Nanobody swaps against a surface-adhesin protein E-like domain

The target is a surface-adhesin protein E-like domain-containing protein from a Betaproteobacteria bacterium. The site is a face of β-strands with both hydrophobic and charged side chains, bordered by loops and a helix.

Target sequence: MRKLILLGLFAAMPVWADWSFIAKTEAFNLYGEANTKRKTGNTVRLWSMADYNAVQSIRLPPPLLWTNYQSMRELKEFDCATRQHRSVKTLLFAGRLAKGEPLYGFESAGAFAPVAAAPLDEAQFQYACK

Starting nanobody: QVQLQESGGGLVQAGGSLRLSCAASGGTLSNSTMGWFRQAPGKEREFVAASNPIIGSTYYADSVRGRFTISRDNAKNTVYLEMNSLKPEDTAVYYCAANWPSFSGATTPGEYQFWGQGTQVTVSS

Predicted starting complex, target first:
Amino acid sequence: MRKLILLGLFAAMPVWADWSFIAKTEAFNLYGEANTKRKTGNTVRLWSMADYNAVQSIRLPPPLLWTNYQSMRELKEFDCATRQHRSVKTLLFAGRLAKGEPLYGFESAGAFAPVAAAPLDEAQFQYACK
Amino acid sequence: QVQLQESGGGLVQAGGSLRLSCAASGGTLSNSTMGWFRQAPGKEREFVAASNPIIGSTYYADSVRGRFTISRDNAKNTVYLEMNSLKPEDTAVYYCAANWPSFSGATTPGEYQFWGQGTQVTVSS
């Protein structure tokens, strides 16, 4: 039961400085969307955006099949007390910087799991929980 | 719906090698996070290896690092686990698992949406 979620409300949002650099890889820059950060107790909910240097390809279910994208947003929850996280939602975008309407979305049913001891996972946790 | 089928299990002597395969149907795995897990009798399912092509990372349990290699063949819609220098403690049912694209390492069973049926690996001393 996965559904594509339309984000029409965000198409008209005012421009402001809402992205903070988290990390760089060979393939993309990762940014946190600071204005979407929400804390409830020890849990932080945060959108992040990967802005790819080159076009990426993914095979989606029909009718989309092979689809090109160049940026991606992910909504994650972090438990800052226990160093756990989970994926909630992922959105793909045709162009850079997550502009326009998403091409496709995934809603995850992922359970909380320990933050991996790897640079990108650690950088995201430090950004969310500091 | 994505369905996963493992193959390549069997009986092998300690120090030997084995290659497990995981074929997908009903969808493609080319950008999905893929993991291998194993379960010995009376034990919980434990992490073995994972590949996240979105972030370009691979992850291995400490007990298998340097001995096992996860790889992909997208043309065949198949993921492999190359197992070298096998030990009796590697004896288990091995499961392939897959999830949607994510920025996260996925080293626990609860992070995976799709599971195979398992293949038995037995390492004799």

Nothing here has been assayed: all structures and effects on binding are a model's predictions. Numbering runs sequentially along each chain and follows no antibody scheme. Each design is built on the current lead, initially the starting nanobody.

1. Computed S30G/I54H vs. the starting nanobody: positive for binding. In CDR2, Ile54 touches target Met72 and hydrogen-bonds through its backbone to target Tyr52. His54 keeps both partners and adds packing and a hydrogen bond with target Tyr69, plausibly because a polar ring suits these tyrosines. In CDR1, Gly30 gives up the serine's contact with target Trp66. The swaps are not separated here, and both carry forward.

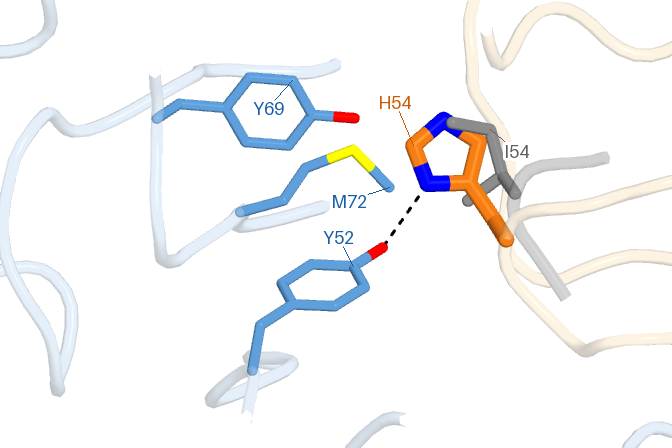
I54H, with the old side chain in gray, the new one in orange, and target Tyr52, Tyr69 and Met72 in blue. Dashes in these pictures mark polar contacts in a single prediction; the text follows the consensus of the predictions, so the two can differ.

2. Note: S102H/E111W is expected to weaken the complex greatly. In the current lead's CDR3, Ser102 hydrogen-bonds to target Glu74 and Glu111 rests against target Ala113. Both replacements are bulkier and may crowd the interface, but the variant cannot be placed reliably, so neither can be singled out. Both are dropped.

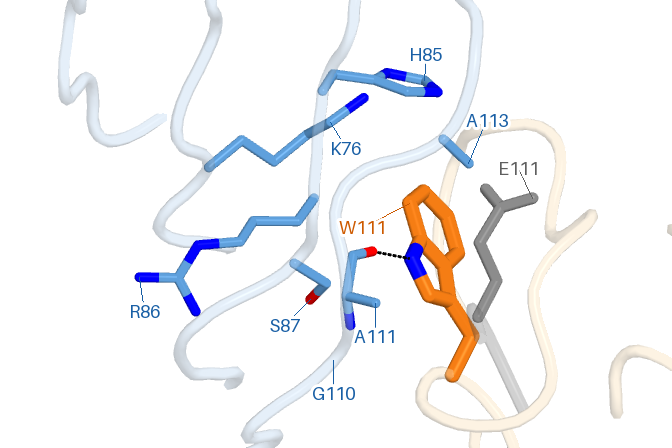
E111W, with target residues including Lys76, His85 and Ala113.

3. If H54M were made, binding would probably be compromised. Methionine lies against target Tyr52 and Met72, but loses the histidine's hydrogen bonds to both tyrosines and its packing with target Tyr69. Hydrophobic contact alone seems a poorer match for this spot, and His54 stays.

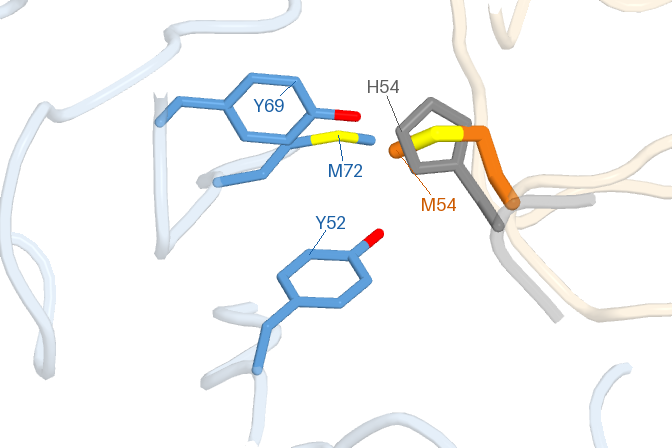
H54M beside target Tyr52, Tyr69 and Met72.

4. The F103L variant is a keeper, predicted to bind better. This CDR3 residue retains its backbone hydrogen bonds to target Glu74 and Gln124 and its packing against target Ala50, Met72 and Glu74, while trading target Leu30 and Ser48 for Phe28. The smaller, branched side chain may fit the pocket more comfortably. The gain comes despite lost contacts between binder Thr28 and target Arg59, and between binder Pro101 and target Met72.

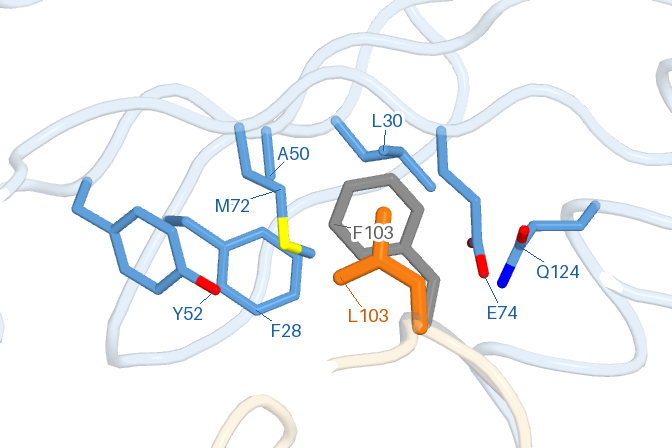
F103L among target residues including Phe28, Leu30, Ala50, Met72 and Glu74.

5. For binding, T108N is predicted to be harmful. Asn108 in CDR3 still touches target Ala113 and adds a hydrogen bond to the backbone of target Pro114. However, binder Pro101 loses its backbone bond to target Thr90, and binder Leu103 loses contact with target Ala50. The new bond may come at the price of shifting the loop, so Thr108 stays.

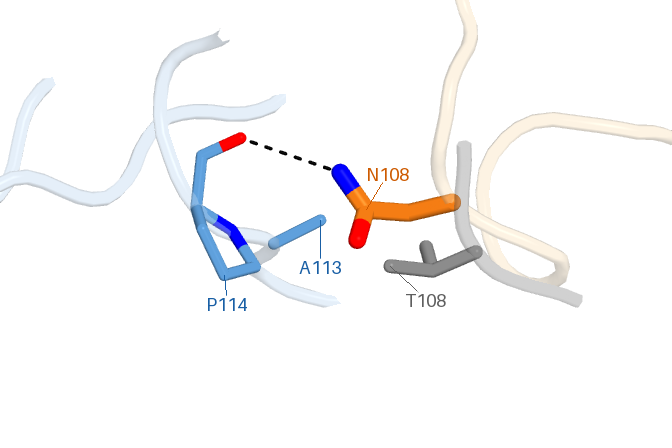
T108N beside target Ala113 and Pro114.

6. Computed P101L/G110L vs. the current lead: strongly negative for binding. Binder Pro101 sits against target Ile58 and Phe106 and bonds through its backbone to target Thr90, while binder Gly110 grazes target Ala109 and Ala111. The variant has no dependable bound structure and is dropped. Proline and glycine both have unusual backbone preferences, so either swap could distort CDR3.

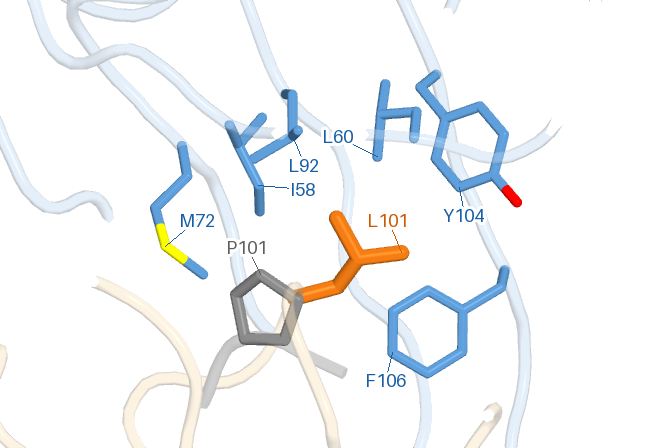
P101L, with target residues including Ile58, Met72 and Phe106.

7. Note: N31S/P101I is expected to weaken the complex severely. The pair replaces Asn31 in CDR1, which hydrogen-bonds to the backbone of target Ser57, along with the same proline. Again the model finds no convincing placement, and the current lead stands. Loss of Pro101 is the common thread with design 6, though neither design isolates it.

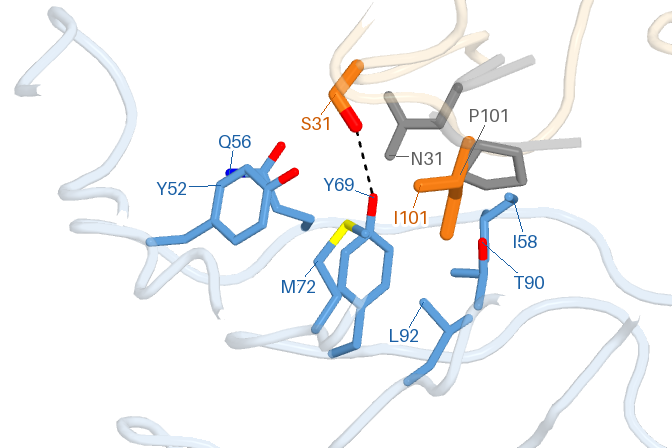
N31S/P101I, with target residues including Tyr52, Ile58, Met72 and Thr90.

8. The G26A/S102R variant is modelled to bind better, and both swaps are kept. Binder position 26 has no lasting target contact before or after. Arg102 exchanges the serine's hydrogen bond to target Glu74 for packing against target Ser87. Elsewhere, binder Gly30 gains a backbone bond to target Arg59, and binder His54 gains one to target Tyr52 plus contact with target Met72, while binder Leu103 loses target Phe28. The benefit may lie in this broader resettling, and cannot be assigned to either swap.

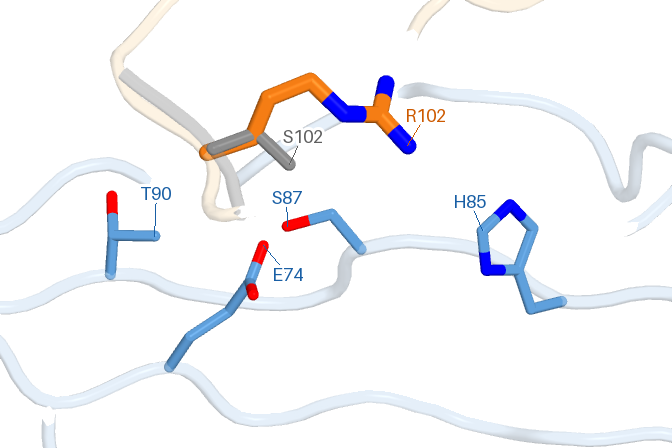
S102R beside target Glu74, His85, Ser87 and Thr90.

9. For binding, Y59R is predicted to be very harmful. Tyr59 in CDR2 only brushes target Ala118 and Asp121, and arginine finds no stable partner. CDR3 loses the hydrogen bonds from Ser104 to target Lys76 and from Gly105 to target Asp121, while binder His54 shifts its packing from target Met72 to Tyr69. The tyrosine may help hold CDR3 in place, and it is retained.

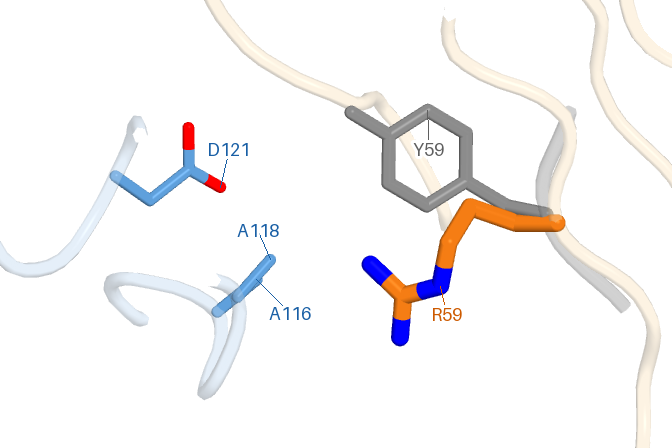
Y59R, with target Ala116, Ala118 and Asp121.

10. If T28N/R102Y were made, binding would probably be badly compromised. In the current lead, Thr28 skims target Arg59 and Leu60, and Arg102 leans on target Ser87. A rigid ring may fit poorly where flexible arginine lies, but the variant's position is too uncertain to show the cause. Neither swap is kept.

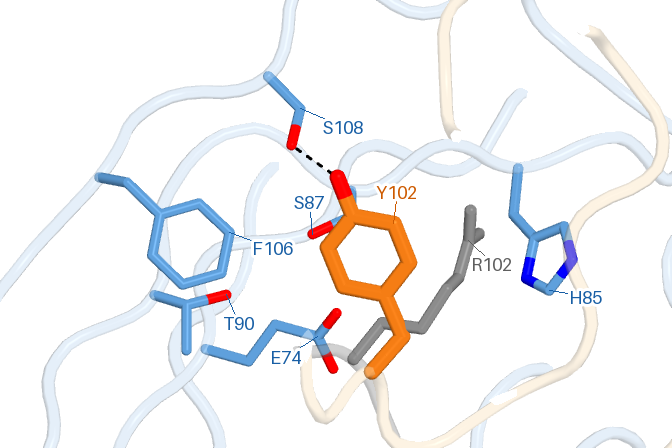
R102Y, with target residues including Glu74, Ser87 and Phe106.

11. Computed G30S vs. the current lead: negative for binding. Restoring the starting serine replaces the backbone-to-backbone bond with target Arg59 by a hydrogen bond to the backbone of target Ser57. Contacts at binder His54 and Leu103 rearrange too. Glycine stays, and its advantage may be that it lets the CDR1 backbone approach the target strand.

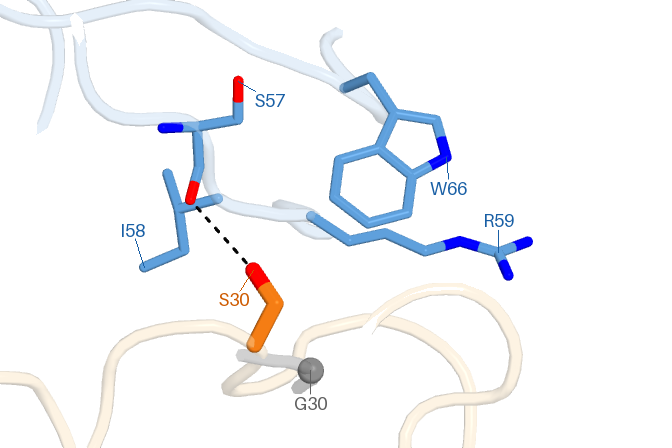
G30S beside target Ser57, Ile58, Arg59 and Trp66.

12. Note: L29H is expected to leave the complex about as strong as before. Leu29 in CDR1 rests on target Ile58, whereas histidine makes only glancing contact with target Arg59 and Leu60. That packing appears dispensable, but with nothing gained the current lead keeps leucine.

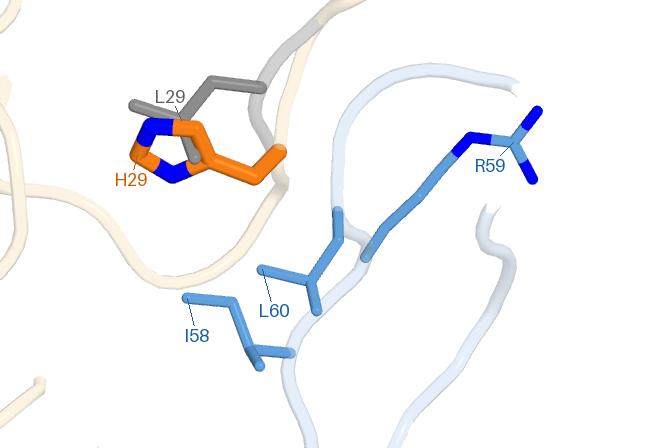
L29H beside target Ile58, Arg59 and Leu60.

13. If R102N were made, binding would probably suffer greatly. Arginine's packing against target Ser87 gives way to faint contact with target Glu74, Ser87 and Thr90, and binder Leu103 trades target Ala50 for Phe28. New contacts from binder Tyr59 to target Ala118 and binder Thr108 to target Pro114 do not compensate. Asparagine seems to supply neither arginine's reach nor the original serine's hydrogen bond. Arg102 stays.

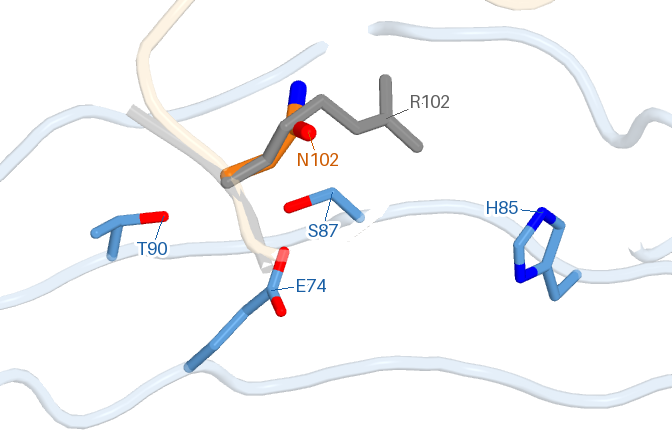
R102N beside target Glu74, His85, Ser87 and Thr90.

14. The G105H variant is a keeper, computed to bind better. His105 in CDR3 preserves the backbone hydrogen bond to target Asp121, adds a side-chain bond to the same residue, and settles against target Ala116 and Asp121. The ring apparently fills space that glycine leaves empty while offering a donor to the carboxylate.

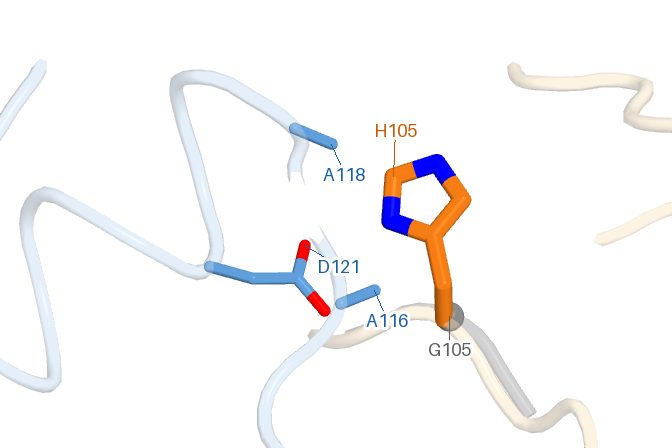
G105H beside target Ala116, Ala118 and Asp121.

15. For binding, R102L/H105K is predicted to be harmful. Leu102 removes a positive charge that sits near target Lys76 in the current lead, but hardly engages the target. Lys105 touches target Ala118 and keeps the backbone bond to target Asp121, yet loses the side-chain bond despite its complementary charge. Hydrogen bonds from binder Pro101 and Ser104 also disappear, as does binder His54's contact with target Met72. Either swap could be responsible, and both are dropped.

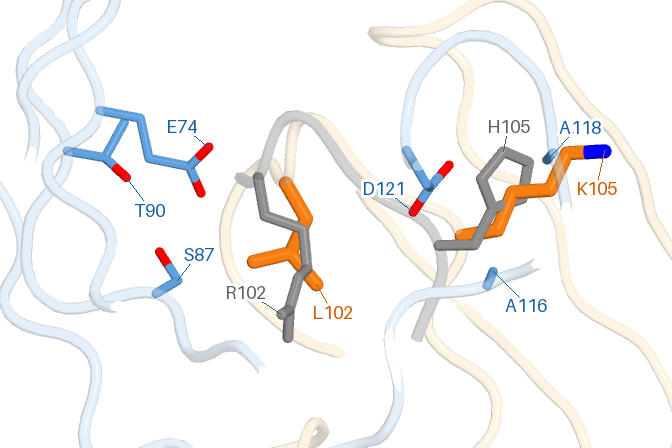
R102L/H105K, with target residues including Glu74, Ser87, Ala118 and Asp121.

The best overall is design 14, carrying G26A/S30G/I54H/S102R/F103L/G105H. It is predicted to bind far better than the starting nanobody, with a confidently modelled interface.

Final sequence: QVQLQESGGGLVQAGGSLRLSCAASAGTLGNSTMGWFRQAPGKEREFVAASNPHIGSTYYADSVRGRFTISRDNAKNTVYLEMNSLKPEDTAVYYCAANWPRLSHATTPGEYQFWGQGTQVTVSS

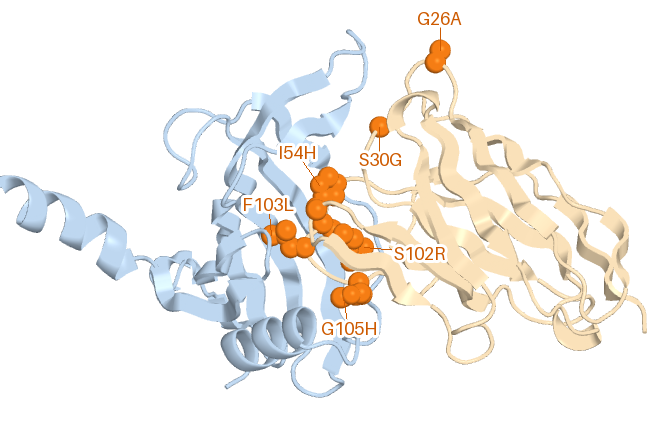
The whole final complex, with the target in pale blue, the binder in pale orange, and side chains that differ from the start as orange spheres.

The predictions favor an interface carried mainly by CDR3. Binder Trp100 and Pro101 cover target Phe106, and leucine suits the pocket at binder position 103 better than phenylalanine. Binder Ser104 and His105 supply hydrogen bonds to target Lys76 and Asp121. At binder position 102, arginine is much preferred to asparagine despite the nearby positive charge. In the other loops, the predictions favor glycine at 30 beside the target's backbone, a hydrogen-bonding histidine at 54 against the target's tyrosines, and tyrosine over arginine at 59.

They argue against methionine at binder position 54 and asparagine at 108, whose extra hydrogen bond comes with losses elsewhere. Replacing binder Pro101 or putting a ring at 102 also looks risky, although that evidence comes only from paired swaps.